Side-chain substitutions in a minibinder against cytidine deaminase

The target was cytidine deaminase, possibly a single domain of it: MEELDVDKAEKADVHRGGSLAGSRHDSGAQPVDWAALEEAAAAAMKNAYAPYSKFPVGAAALTGDGRIVSGCNVENASYGLTLCAECVLVGELQMTGGGLLRAFYCVDGEGTVLMPCGRCRQLLYEFSAPGMQLMTSRGIKTMDQVLPDAFGPEHLEETR

The starting minibinder was: NKLTERQKRMARDMYNDAMFEMNYYIDAVNAGKLGKAQERYALRRIAEAFALMRYLYRLLMAQ

The predicted pose of the binder on its target:
């Protein structure tokens, strides 16, 4: 217990004093603004078209270059044509410049955190930056923790 | 209630400090090198920092 308090104080001193030992020159390792992501996901959820399930979903993600992209589910009376929030989010990612995702937040109509389903985890994996983090009901996890042994593009090259 | 400009700057500074702290402890937990007591402490700090950020976000957006 006390060790963490001491570590915190020591690291704060070193971390702020311009310590080169603690810097890897990835100043692009901008901290994730989880409250802004939560709000963006909630705002996206309000745009959802979910008249059949009555279950609106909103998602938001932080890109490597600092954009926040979002999506909401868009249902269709014909099964298979429904777009999940994650699919819409990836569409916006590409329409606004592409790149990879560093952080992800998904909510339902009550503001409760949702886990993407297995299909959507695979979808997000394709666009995940190394170390991508997701808000989950059990805390913040990495993509590797929520989709271990993911199928990736490199597997297509080998399985042909 | 409306905040003075000084109070808004203080709230933004607190927000940014909490965000830095939250991310610091998230990275520590995810690195997987903490003992059990250290991890429990880090998880508590994460939850507290996030709660403060959510409160301050709403406070600042209401201005």
């Amino acid at each position: 217990m006390e060790e963490l308090d001491v570590d915190k104080a020591e690291k704060a001193d070193v971390h702020r004093g311009g310590s080169l030992a603690g810097s890897r020159h990835d100043s692009g390792a901008q901290p994730v603004d989880w409250a802004a992501l939560e709000e963006a996901a909630a705002a996206a959820m309000k745009n959802a078209y979910a008249p059949y399930s009555k279950f609106p979903v909103g998602a938001a993600a932080l890109t490597g270059d600092g954009r926040i992209v979002s999506g909401c589910n868009v249902e269709n009376a014909s099964y298979g044509l429904t777009l999940c929030a994650e699919c819409v989010l990836v569409g916006e990612l590409q329409m606004t410049g592409g790149g990879l995702l560093r952080a992800f937040y998904c909510v339902d109509g009550e503001g409760t955190v949702l886990m993407p389903c297995g299909r959507c985890r695979q979808l997000l994996y394709e666009f995940s930056a190394p170390g991508m983090q997701l808000m989950t009901s059990r805390g913040i996890k990495t993509m590797d923790q929520v989709l271990p042994d993911a199928f990736g593009p490199e597997h297509l090259e080998e399985t042909r | 209630n409306k905040l003075t400009e000084r109070q808004k700057r203080m709230a933004r500074d607190m927000y940014n400090d909490a965000m830095f702290e939250m991310n610091y402890y998230i990275d520590a937990v995810n690195a997987g090198k903490l003992g059990k007591a250290q991890e429990r402490y880090a998880l508590r700090r994460i939850a507290e920092a996030f709660a403060l950020m959510r409160y301050l976000y709403r406070l600042l957006m209401a201005q």

In the starting model, two binder helices lay against the target's P31 to D33 loop, the helix running from W34 to E39, and nearby strand residues including Y105, Q133, M135 and I140. The site thus mixed hydrophobic surface with acidic side chains. All structures and outcomes described here were computed, and none was measured in an experiment.

The first candidate combined Y41V and Y57V. Binder Y41 had rested on target L4, and Y57 on target A35, A36 and E39. With these substitutions, the binder was predicted to grip the target far worse than the starting design. No reliable pose emerged. Valine may have been too short to replace one or both rings.

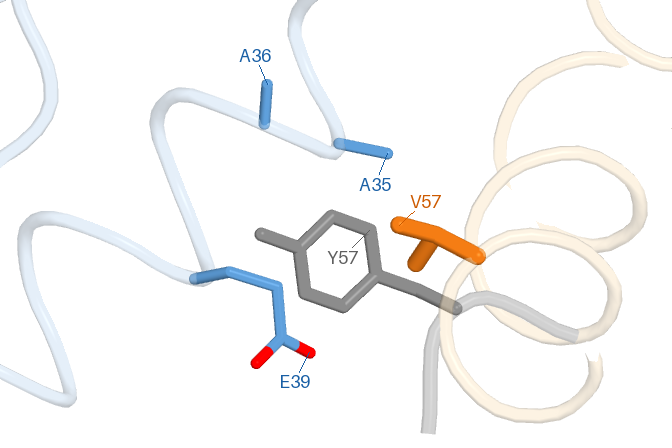
Y57V is shown by target A35, A36 and E39, with the old side chain gray, the new one orange and target residues blue. Throughout, dashed lines are the polar contacts of just the one model drawn; the text counts only contacts that most of the models share.

The next candidate paired Y15W with M22V. Binder Y15 had hydrogen-bonded to target D33 and leaned on D33 and A35, while M22 touched target W34. Judged against the starting design, the modelled hold was much looser. The complex could not be placed with confidence. Tryptophan lacks the tyrosine hydroxyl and valine lacks methionine's reach, so either might have been responsible.

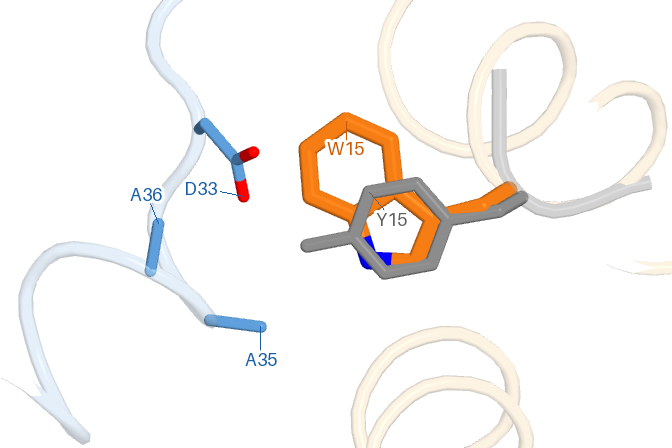
Y15W is overlaid on the earlier pose near target D33, A35 and A36.

F20D and Y25D replaced two binder rings, which had respectively grazed target R16 and lain against target K8. The prediction was a much worse binder. Its position was uncertain. Despite the basic neighbours, aspartate probably cost too much in nonpolar surface or helix stability.

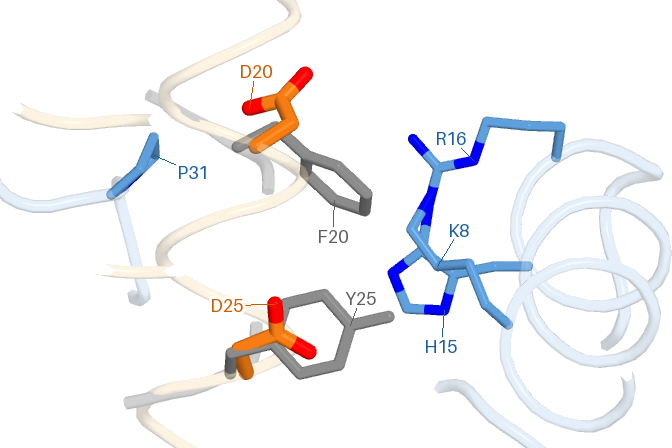
F20D and Y25D are overlaid on the earlier pose with target K8, H15, R16 and P31.

Q38D came with M53F. Binder Q38 had only brushed target D7, whereas M53 sat against target D33 and A35. The computed consequence for complex formation was a large loss. There was no dependable pose to inspect, but a rigid ring may not have fitted where flexible methionine did.

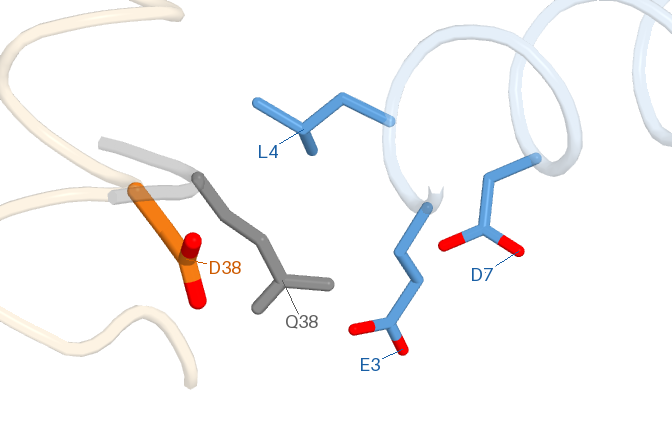
Q38D is overlaid on the earlier pose beside target E3, L4 and D7.

E21K and R54E reversed two binder charges. E21 had no steady partner on the target, but R54 formed a salt bridge with target E38. This candidate was predicted to perform far worse than the starting design. It found no convincing placement, plausibly because an acid now faced an acid.

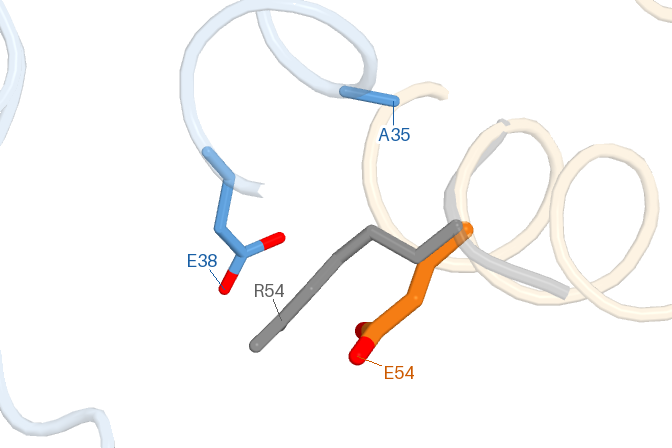
R54E is overlaid on the earlier pose next to target A35 and E38.

F20Y and Q38E altered binder residues that had lightly touched target R16 and D7, respectively. The modelled interface was plausibly more stable, and this candidate became the current lead. The binder shifted, bringing Y20 against target P31, while binder E38 made no lasting contact. Aromatic rings pack well on proline, a likely explanation, although neither substitution was tested alone.

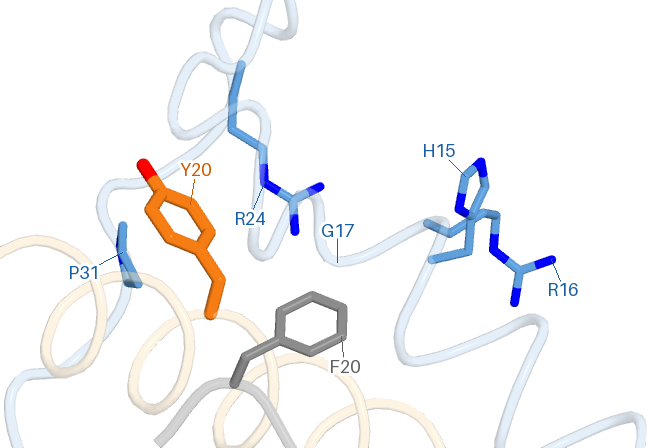
F20Y is shown among target H15, R16, G17, R24 and P31.

On that background, Y20W changed the ring on target P31, and Y57F removed the hydroxyl from the ring on target A35, A36 and E39. With both, the binder was expected to grip worse than the current lead. The pose moved, yet both rings kept their partners, so the contacts did not explain the decline.

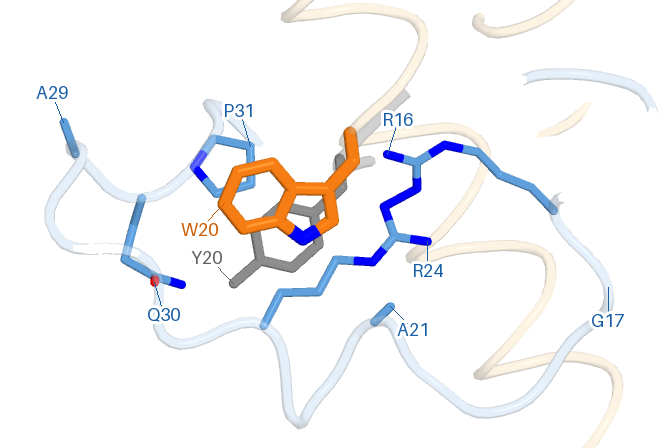
Y20W is shown with nearby target residues, including R16, R24 and P31.

R54K alone exchanged the binder arginine bridging to target E38 for another basic residue. Judged against the current lead, the predicted hold was looser. In a shifted pose, lysine only skimmed target A35 and E38. Positive charge was apparently not enough, and the bridge may have needed arginine's longer reach and broad guanidinium group.

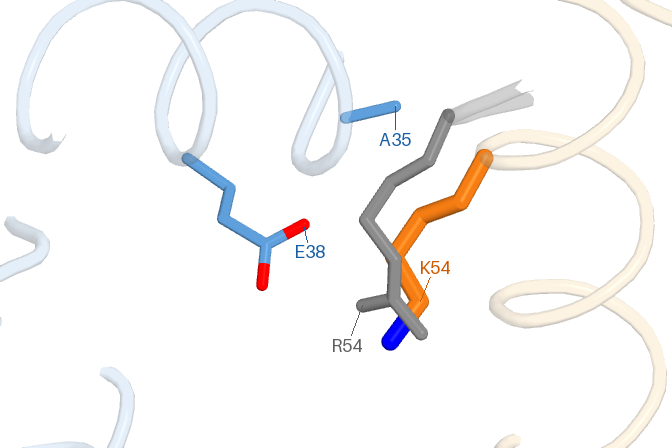
R54K is shown beside target A35 and E38.

I26V was combined with L43Q. Binder I26 had nestled against target W34 and I140, and L43 had no persistent target contact. The calculation indicated a better binder, so both substitutions passed into the current lead. The pose adjusted, with V26 touching only I140 and Q43 still uninvolved. A smaller residue at 26 may have let the helix settle differently, but the contacts gave no clear explanation.

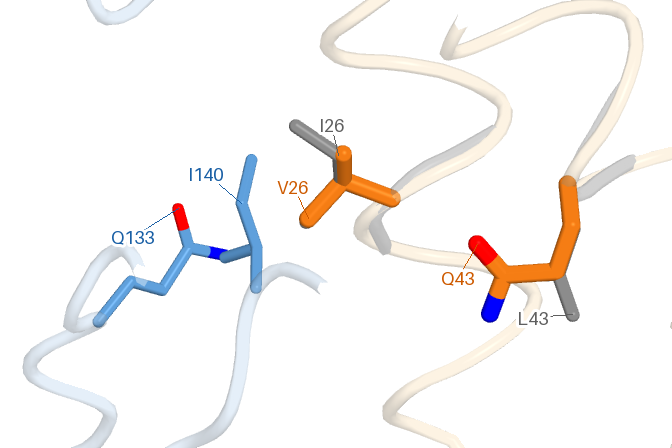
I26V and L43Q are shown with target Q133 and I140, the old binder overlaid on the new pose.

M53V shortened the binder side chain lying across target D33 and A35. Its predicted effect on complex formation was a large loss. No trustworthy pose remained. Together with the earlier phenylalanine candidate, this suggested that the position needed a long, pliable side chain, although valine's low helix propensity could also have contributed.

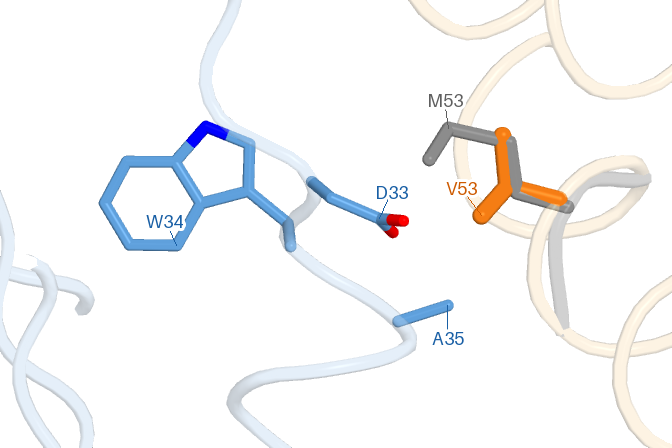
M53V is overlaid on the earlier pose by target D33, W34 and A35.

N30L replaced a polar binder residue touching target T142 with a nonpolar one of similar size. In the model, this candidate performed better than the current lead and took its place. As the binder shifted, L30 spread over target Q133, I140, K141 and T142, while binder D27 lost its hydrogen bond to Q133. Broader packing on the strands seemingly outweighed that bond.

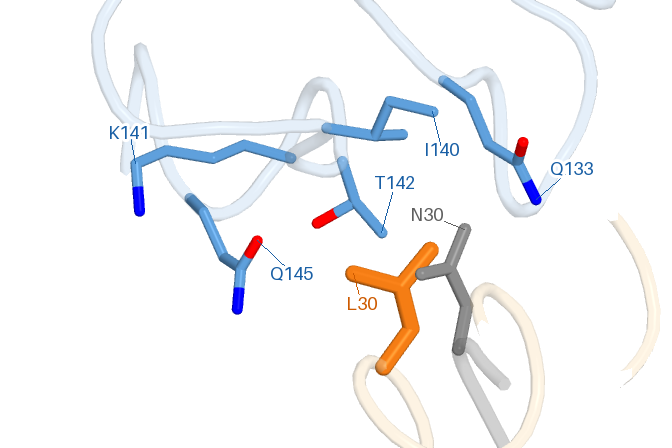
N30L is shown with target Q133, I140, K141, T142 and Q145.

L30I then changed the branching of that leucine, while Y57N removed the binder ring covering target A35, A36 and E39. The computed interface was plausibly less stable. After a change in pose, I30 reached only target Q133 and T142, and N57 traded the packing for a hydrogen bond to E39. Reduced coverage at either position could have been the cause.

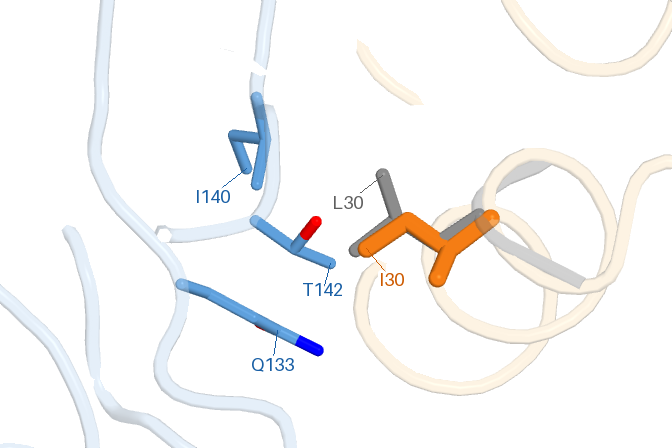
L30I is shown near target Q133, I140 and T142, the old binder overlaid on the new pose.

F50M was paired with Y57L. Binder F50 had contacted target W34, A35, Y105 and M135, and Y57 still covered A35, A36 and E39. The binder was predicted to grip about the same, and the current lead was retained. In the adjusted pose, M50 met target W34, A35 and E38, and L57 met A35 and E39. Sizeable aliphatic side chains could apparently stand in for these rings, at least together.

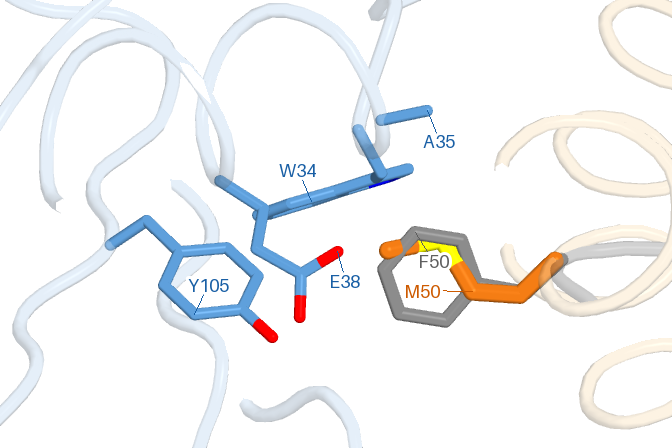
F50M is shown with target W34, A35, E38 and Y105, the old binder overlaid on the new pose.

Y15W returned, this time with Y20E. Binder Y15 had bonded to target D33 and touched A35, and Y20 lay on target R24 and P31. Compared with the current lead, the expected hold was far looser. The binding geometry was left unresolved. Both candidates containing W15 had now fared badly, but losing the ring over P31 was also a credible cause here.

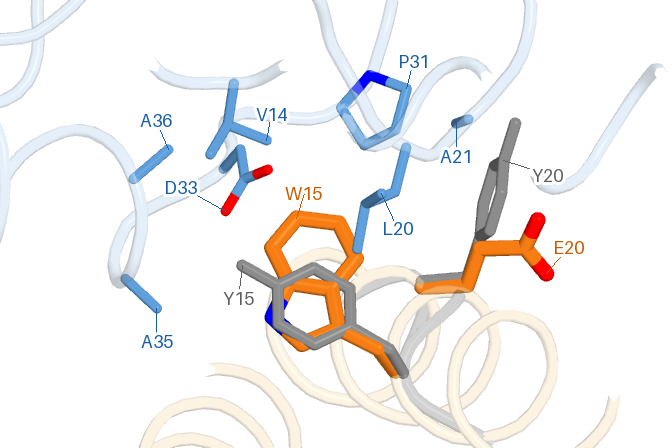
Y20E and Y15W are overlaid on the earlier pose near target residues including P31, D33 and A35.

F50W enlarged the binder ring against target W34, A35, Y105 and M135, and R54Q neutralized the partner of target E38. The modelled result for complex formation was a large loss. W50 kept those neighbours and added E38, to which Q54 hydrogen-bonded. The pose shifted, restoring the bond from binder D27 to target Q133 but parting L30 from target K141 and M53 from target D33. The new contacts probably could not repay the lost salt bridge and packing.

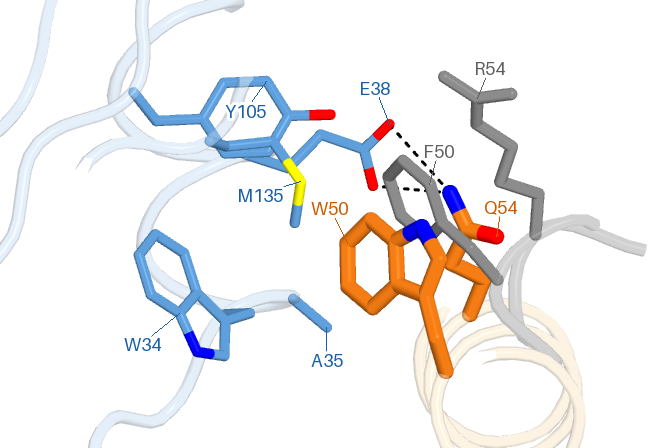
F50W and R54Q are shown with target W34, A35, E38, Y105 and M135.

R6E reversed the charge of a binder residue with no regular target contact. This candidate was computed to perform on par with the current lead and was not carried forward. Although the pose moved, E6 also stayed clear of the target, which likely explained the indifference.

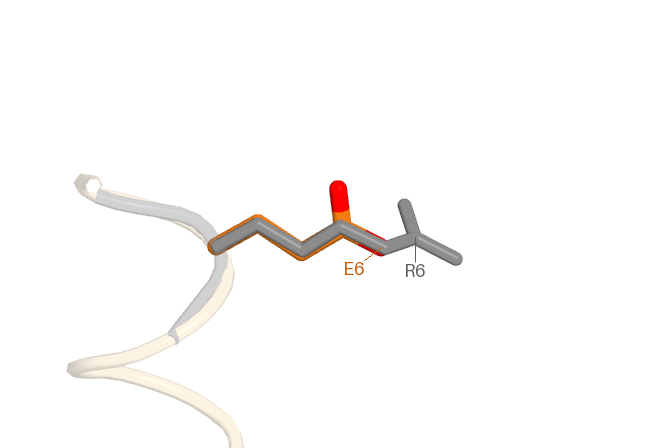
R6E is shown with the old binder overlaid on the new pose and no target residue close enough to draw.

The best design overall carried F20Y, I26V, N30L, Q38E and L43Q, and was predicted to bind far better than the start, with a confidently modelled interface: NKLTERQKRMARDMYNDAMYEMNYYVDAVLAGKLGKAEERYAQRRIAEAFALMRYLYRLLMAQ

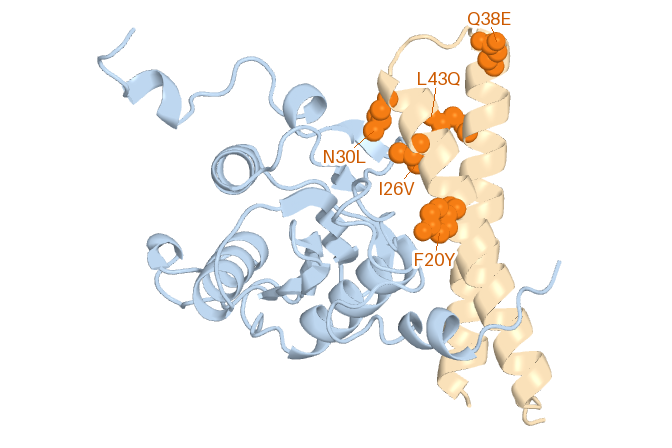
The whole final complex is shown with the target pale blue, the binder pale orange and the substituted side chains as orange spheres.

Taken together, the predictions favored a binder that covered target P31 to A36 with mostly hydrophobic side chains. Binder M19 lay along the loop, M22 and F50 met W34, M53 crossed D33 and A35, and Y57 followed the target helix. Polar anchors ran from binder Y15 to target D33, from N23 to the target V32 backbone, and from R54 to target E38. Single substitutions gave the clearest preferences, for leucine at binder position 30, methionine at 53 and arginine at 54. Tyrosine at 20, over target P31, and valine at 26, against target I140, were supported only as parts of pairs, as was tolerance of methionine at 50 and leucine at 57.

The predictions argued against valine at 53 and even the conservative lysine at 54. Less certainly, because other substitutions accompanied them, they disfavored tryptophan at 15, 20 or 50, an acid at 20, phenylalanine at 53, an acidic or neutral residue at 54, and a small side chain at 57.